# Minibinder variants against a bacterial DUF4440 domain-containing protein

The target is a DUF4440 domain-containing protein from bacteria.

Target sequence: MQQSEPSPADVAVLIALEEAMWRAETRFDPKFMQQHLAADFIELGRSGRRYSRAQCLAAPPQTIGCRLPLSNLELRLLDADTAQLLYDSIVTRETGELEYTHRSSLWTRTANGWVMRFHQGTPFVPDELNA

Starting binder: MSILLMILVVLYLLGRSAKIDPKVIIEFMESILKVIEKKSPELAGYLRRTIKAFKAGDKEKALKEANEMLRVGEERDSEEYAREKKGGKKNQ

Folding the sequences together gives this model.
């Protein structure tokens, strides 16, 4: 039976996987990343640059100062095997400055689990900082 | 579900424990403990301490133990991957 709402198990796995992309332990684990990035993965980064799967896999290990749990997270099941995650990332730069980005990720279910097919970041300034 | 993914789901549950029934969290952790005990006594130790801390209401300690579990689990995963490729090893 196809489900119109995500199961609690799918919610837990998808959010755990998205957050794993923000943990240095898993983001820079080659086996994990090869397993969870689709062959045709594309990222449109917050800088405006386009990144391929190969470029994301080759990124050198580094600390990730992203606040977890992810803020304002919404999961939308677009069909039984396609999910979109929308959220805000809050990253502490080395200067101490906070970097705010609206994020969208598209995940698809495969025989071997969920893979990320698309990620996009759009910089923003939070309302309390616009005052 | 891989061991690494099981750890990641524990971290998800703990990070959102204010919005999730504690019984659900404990039941999940106890169910995967039975799996992990068979494969890695080391990782099982971290999970037992996570469960103990969570039951005692010490969410901060539970998160610390679970994060250390992730770090150790990643190290073991990376070591296995390196052996499969060319016998190389991550620094320990």
């Amino acid at each position: 039976m196809q489900q119109s709402e995500p199961s609690p198990a799918d919610v837990a796995v998808l959010i755990a996987l998205e957050e794993a992309m923000w943990r240095a332990e898993t983001r820079f684990d080659p086996k994990f990343m090869q397993q969870h990035l689709a062959a045709d993965f594309i990222e449109l980064g917050r800088s405006g640059r386009r990144y391929s799967r190969a470029q994301c896999l080759a990124a050198p290990p580094q600390t990730i100062g992203c606040r977890l749990p992810l803020s304002n997270l919404e999961l939308r099941l677009l069909d039984a095997d396609t999910a979109q995650l929308l959220y805000d990332s809050i990253v502490t730069r080395e200067t101490g400055e906070l970097e705010y980005t609206h994020r969208s990720s598209l995940w698809t279910r495969t025989a071997n689990g969920w893979v990320m097919r698309f990620h996009q970041g759009t910089p923003f300034v939070p309302d309390e900082l616009n005052a | 579900m891989s061991i690494l993914l099981m750890i990641l789901v524990v971290l998800y549950l703990l990070g959102r424990s204010a919005k999730i029934d504690p019984k659900v969290i404990i039941e999940f952790m106890e169910s995967i403990l039975k799996v992990i005990e068979k494969k890695s006594p080391e990782l099982a130790g971290y999970l037992r301490r996570t469960i103990k801390a969570f039951k005692a209401g010490d969410k901060e300690k539970a998160l610390k133990e679970a994060n250390e579990m992730l770090r150790v689990g990643e190290e073991r995963d990376s070591e296995e991957y390196a052996r499969e490729k060319k016998g190389g090893k991550k620094n320990q």

All structures and binding outcomes here are computed predictions, not experimental measurements.

## Helix 4 and the nonpolar face of helix 1

In this model, S78R appears to leave the binder better at binding the target. S78, on binder helix 4, only grazes target D29, whereas the longer arginine forms a hydrogen bond to the backbone of target F28. That bond is a plausible source of the gain, and a positive charge may also suit the neighborhood of D29. This candidate becomes the working design.

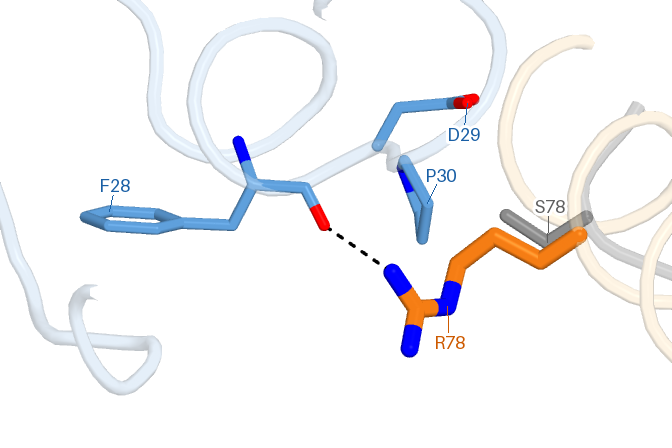
S78R beside target F28, D29 and P30, with the old side chain in gray, the new one in orange and target residues in blue. In every panel, a dashed line is a polar contact in that particular model; the text goes by what most predictions agree on, which may be fewer bonds.

Once L8T is introduced, the binder is predicted to hold the target far more loosely. L8, on binder helix 1, nestles against target A20, T26 and F32. With threonine there, the model cannot place the binder reliably. The shorter, partly polar side chain probably fails to cover this largely nonpolar patch, and the working design keeps L8.

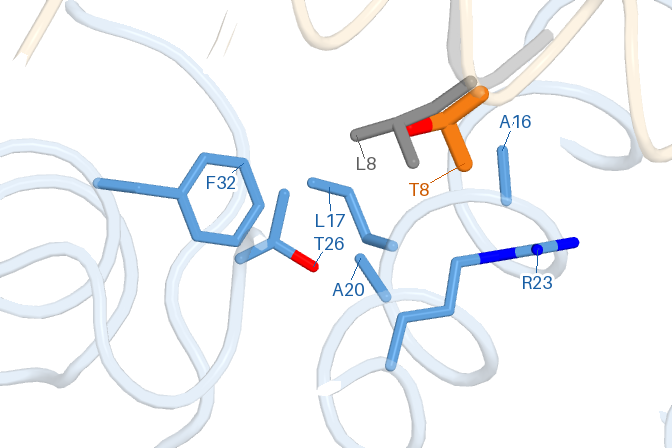
L8T laid onto the earlier design's pose, with target A20, R23, T26 and F32 among the residues drawn.

Following Y12N, the target is expected to be bound much less well than by the working design. Y12 on helix 1 lies across target A12, I15 and A16, of which asparagine retains only I15. Binder V9 picks up target A12, but binder L11, L70 and E74 lose their packing against target R23, E25 and D29, respectively. Removing the ring seems to disturb both contact helices, so Y12 stays.

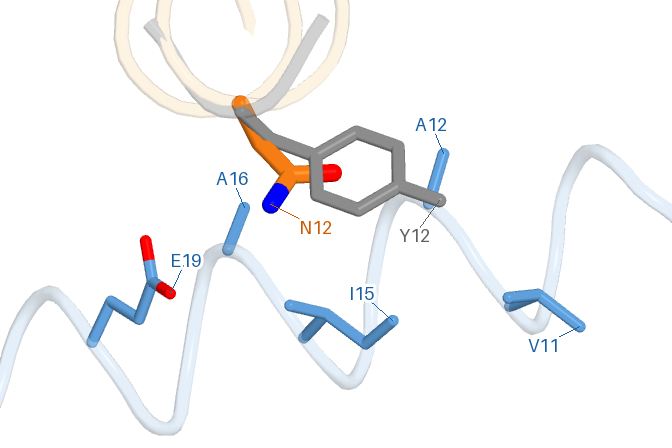
Y12N with target A12, I15, A16 and E19.

Y12I seems to diminish predicted affinity sharply and is set aside. Tyrosine's contacts with target A12, I15 and A16 give way to a complex too uncertain to interpret. Isoleucine is hydrophobic, so greasiness alone appears insufficient here. The small alanines of the target helix may leave a shallow surface that a long, flat ring covers best.

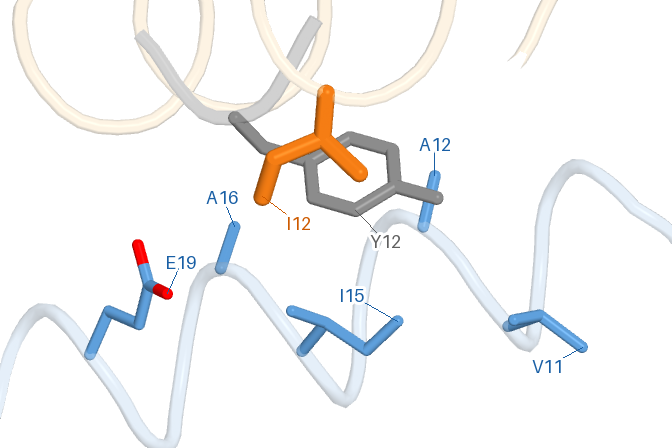
Y12I facing target A12, I15 and A16.

In this model, V9M makes the binder far worse at binding the target. V9 on helix 1 rests against target V13, while the methionine candidate has no well-defined binding arrangement. Both side chains are nonpolar, which points to shape: the longer methionine may not fit where the helices approach each other. V9 is retained.

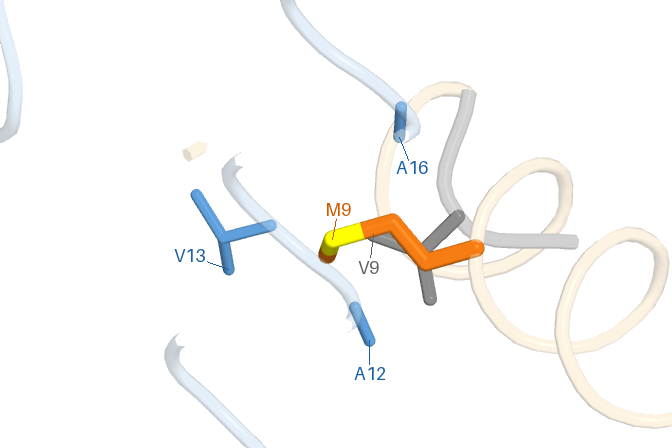
V9M near target A12, V13 and A16.

With Y12D in place, the computed binding is much looser, and the mutation is dropped. Aspartate replaces the ring covering target A12, I15 and A16, and no dependable docking emerges. Burying a carboxylate on this nonpolar surface should be costly. Since asparagine and isoleucine also fare badly, however, the shared cause is more likely the missing aromatic bulk.

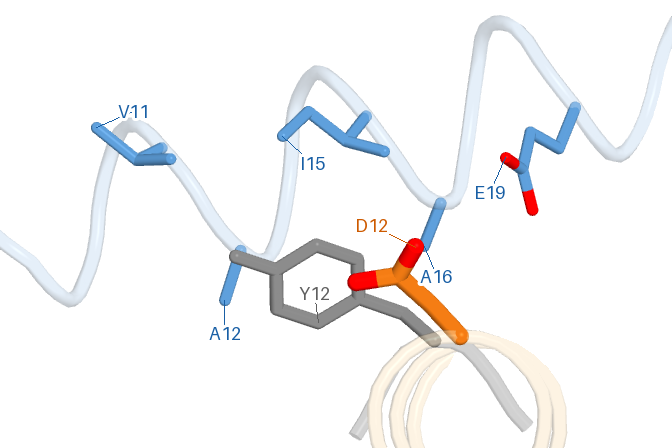
Y12D alongside target A12, I15, A16 and E19.

## Helix 2 and the contact face of helix 4

Following F28T, the target is predicted to be bound better than by the working design. Binder position 28 sits on helix 2, and neither phenylalanine nor threonine makes a lasting contact with the target. The contacts do not explain this gain, though an indirect effect on the binder's fold is possible. F28T joins S78R in the working design.

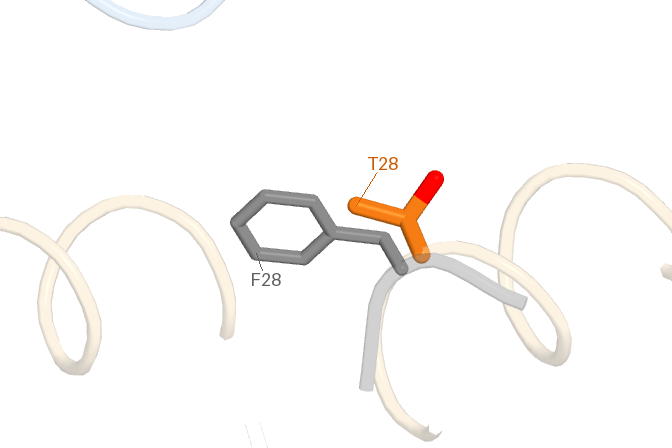
F28T in the binder, with no target residue close enough to be drawn.

L70T seems to cut modelled affinity severely. Binder L70, on helix 4, leans on target E25, and the threonine candidate cannot be positioned with any certainty. Although glutamate ends in a charge, its methylene groups offer a nonpolar surface, which leucine probably reaches and threonine does not. The leucine remains.

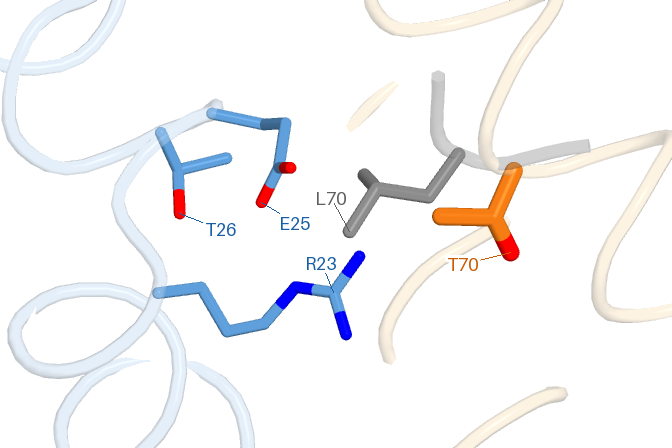
L70T with target R23, E25 and T26.

In this model, D77L appears to leave the binder much poorer at binding, and it is not kept. D77 on helix 4 touches target D29 and K31, with its negative charge close to that of D29. Leucine removes that potential repulsion but makes no persistent target contact. Attraction to K31, which forms a salt bridge with D77 in the starting design, may outweigh the cost of the nearby acid.

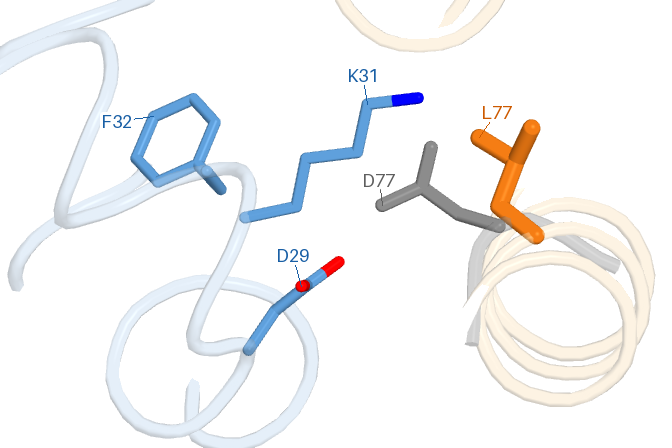
D77L opposite target D29, K31 and F32.

## Both contact helices and the N-terminus

Once L8G is made, the binder is expected to grip the target far more weakly. Glycine has no side chain to set against target A20, T26 and F32, and the model settles on no clear complex. Glycine can also destabilize a helix, but the similar result with threonine suggests that lost packing is a common factor. L8 stays.

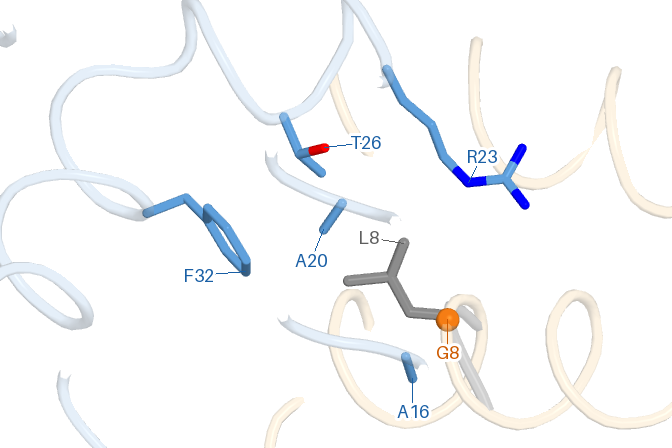
L8G superimposed on the earlier design's pose, near target A20, T26 and F32.

Following D77A, predicted binding falls far below that of the working design, which keeps its aspartate. Alanine does not maintain the contacts with target D29 and K31. Elsewhere, binder L4 leaves target F32, binder Y81 loses its hydrogen bond to target Q34, and binder E84 loses its salt bridge to target K31. Alanine generally favors helices, so the likelier explanation is that D77 helps seat helix 4 on the target.

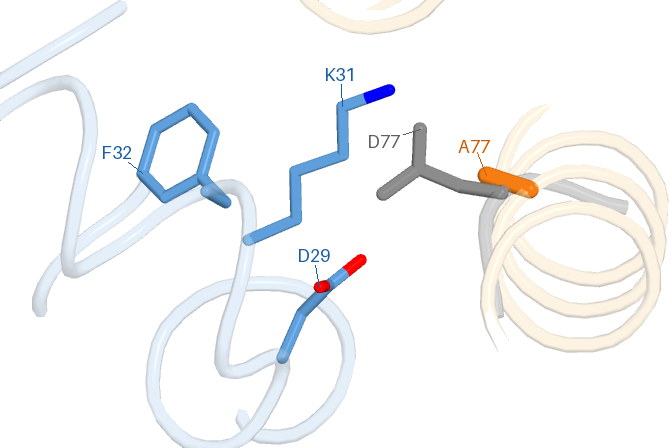
D77A beside target D29, K31 and F32.

R16P seems to reduce computed affinity greatly and is discarded. R16 on helix 1 forms a salt bridge with target E19 and lies against target P69, whereas the proline candidate has no trustworthy placement. Proline cannot pair with the acid, and it lacks the backbone NH that a regular helix needs. This candidate alone cannot separate side-chain loss from backbone distortion.

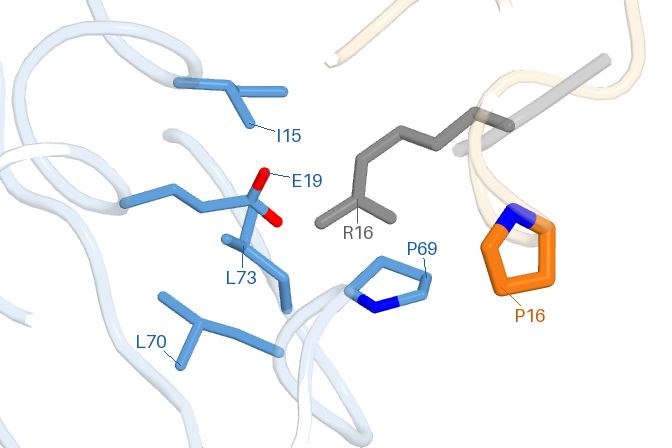
R16P laid onto the earlier design's pose, with target I15, E19 and P69.

In this model, M1K appears to leave the binder no better or worse at binding the target. M1, in the binder's N-terminal loop, brushes target V13, and lysine makes similarly faint contact with target N112 and G113. The salt bridge from binder E84 to target K31 disappears without evident cost, suggesting that it is dispensable. The working design is unchanged.

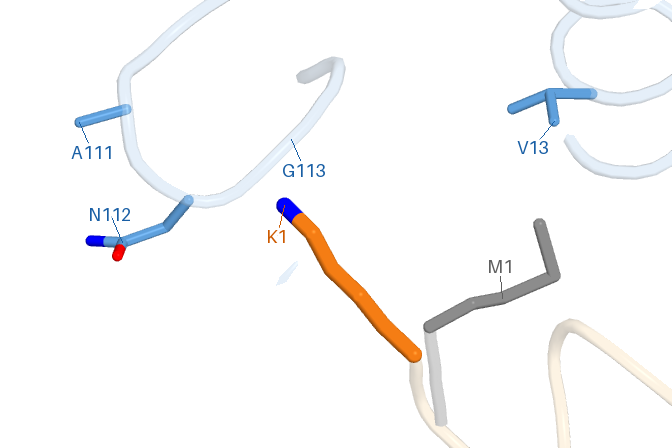
M1K with target V13, A111, N112 and G113.

## Helix 4 opposite target E25 and D29

With L70G installed, the binder is predicted to attach much more loosely. The leucine that meets target E25 is gone, and the bound geometry becomes uncertain. Added flexibility in helix 4 may contribute, but glycine and threonine together suggest that this position needs a sizeable nonpolar side chain. Binder L70 is retained.

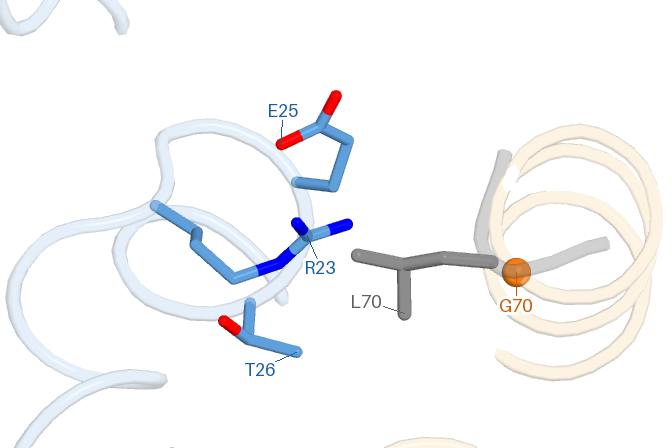
L70G near target R23, E25 and T26.

Following D77Q, the target is expected to be bound far worse than by the working design. Aspartate sits against target D29 and K31, while glutamine yields no reliable complex. A neutral polar residue thus fails to substitute, as do leucine and alanine. Each lacks the carboxylate, which supports the inference that a negative charge near target K31 matters. D77 stays.

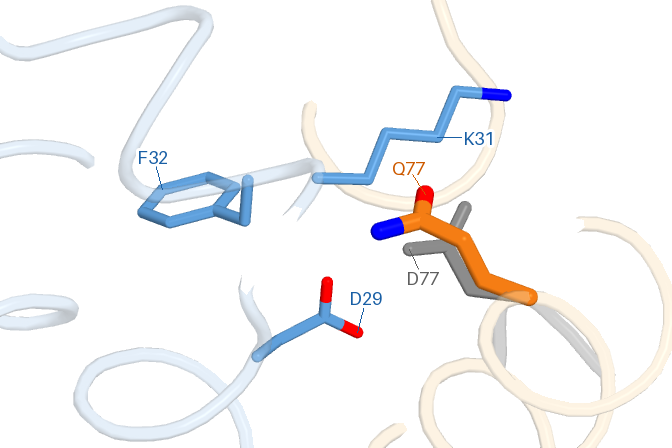
D77Q overlaid on the earlier design's pose, beside target D29, K31 and F32.

E74A seems to enhance predicted affinity greatly. E74 on helix 4 presses against target E25 and D29, bringing its negative charge close to D29. Alanine keeps the E25 contact without the charge, and binder N67 regains the hydrogen bond to target R23 seen in the starting design. Relief of repulsion is the likely reason: unlike D77, E74 contacts no positive target residue that could compensate. E74A enters the working design.

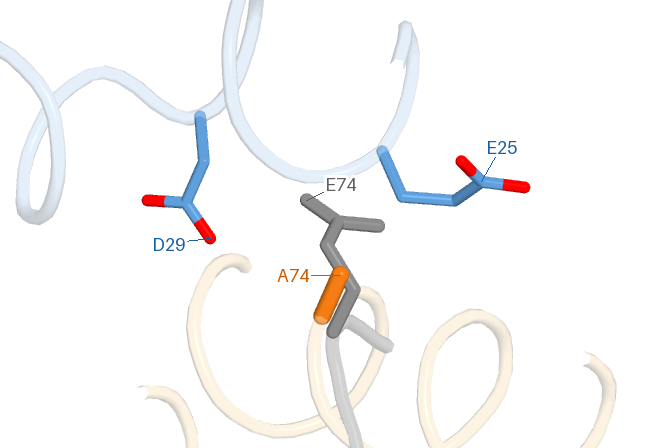
E74A facing target E25 and D29.

## Helix 1 around target E19 and R23

In this model, L11I appears to make the binder worse at binding the target. L11 on helix 1 lies against target R23, which isoleucine hardly reaches. The two residues are equal in size, but isoleucine branches nearer the backbone and probably puts less bulk against the arginine's long side chain. The mutation is not carried forward.

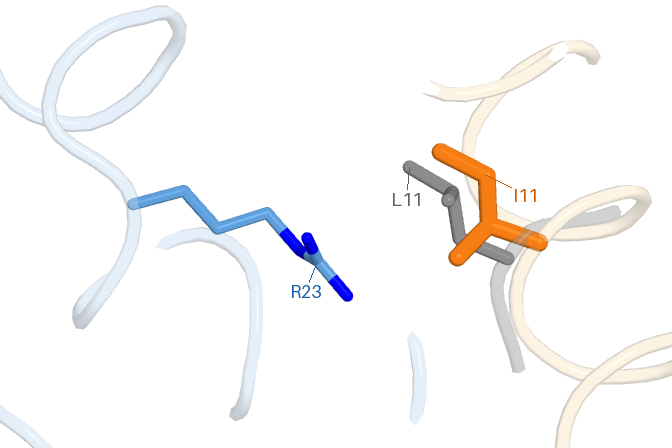
L11I next to target R23.

Once R16F is introduced, the binder is predicted to bind about as before. The salt bridge to target E19 is exchanged for ring packing against target I15 and P69, while binder L4 gains contact with target T26 and binder Y12 with target A16. Nonpolar contact appears to offset the lost charge pair, which suggests that proline's penalty involves more than losing the salt bridge. With no clear gain, R16 remains.

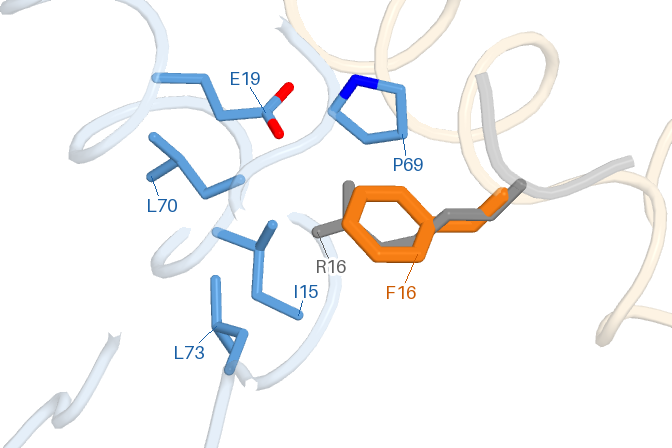
R16F among target I15, E19, P69, L70 and L73.

L8R seems to diminish modelled affinity drastically and is rejected. Leucine's fit against target A20, T26 and F32 gives way to an unresolved binding mode. Arginine has ample length, but its charged tip is probably hard to bury here. Like threonine and glycine, it lacks leucine's compact hydrophobic bulk.

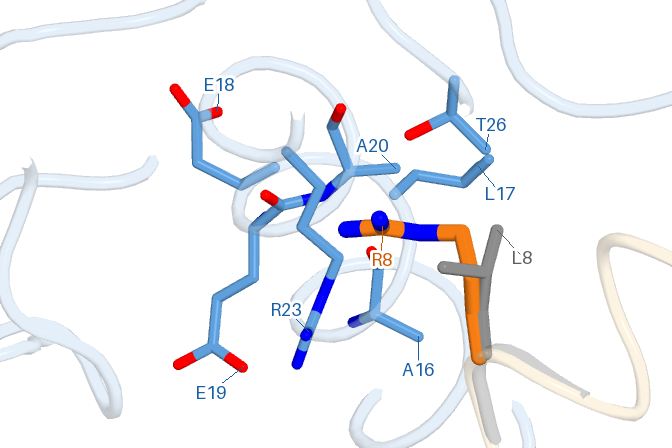
L8R laid onto the earlier design's pose, with target E19, A20, R23 and T26 among the residues drawn.

## The whole interface

The best design overall is S78R+F28T+E74A. It is predicted to bind far better than the starting binder, and its interface is modelled with confidence.

Final binder: MSILLMILVVLYLLGRSAKIDPKVIIETMESILKVIEKKSPELAGYLRRTIKAFKAGDKEKALKEANEMLRVGAERDREEYAREKKGGKKNQ

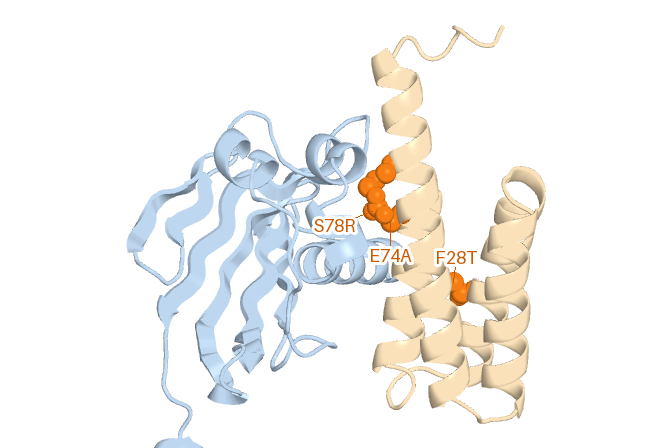
The final complex, with the target in pale blue, the binder in pale orange and the side chains that differ from the start as orange spheres.

On binder helix 1, the predictions favor nonpolar side chains of particular shapes: leucine at 8 against target A20, T26 and F32, tyrosine at 12 over target A12 and I15, and leucine rather than isoleucine at 11 beside target R23. Valine is preferred to methionine at 9. Position 16 accepts either arginine paired with target E19 or phenylalanine against target I15 and P69. Binder L4 and L5 add further packing, although no candidate tests them.

On helix 4, the predictions favor leucine at 70 against target R23 and E25, a small neutral alanine at 74, and aspartate at 77 near target K31. Binder N67 and Y81, also untested, supply hydrogen bonds to target R23 and Q34. Arginine is favored at 78, though its bond to the target backbone is not among the final design's main contacts. Threonine at 28, on helix 2, helps without any steady target contact.

The predictions argue against small or charged replacements for binder L8 and Y12, a shortened side chain at 70, and proline at 16. They also suggest judging each acid by all of its neighbors. Binder E74 and D77 both lie close to target D29, yet alanine brings a large predicted gain at 74 and a large predicted loss at 77, where target K31 is within reach.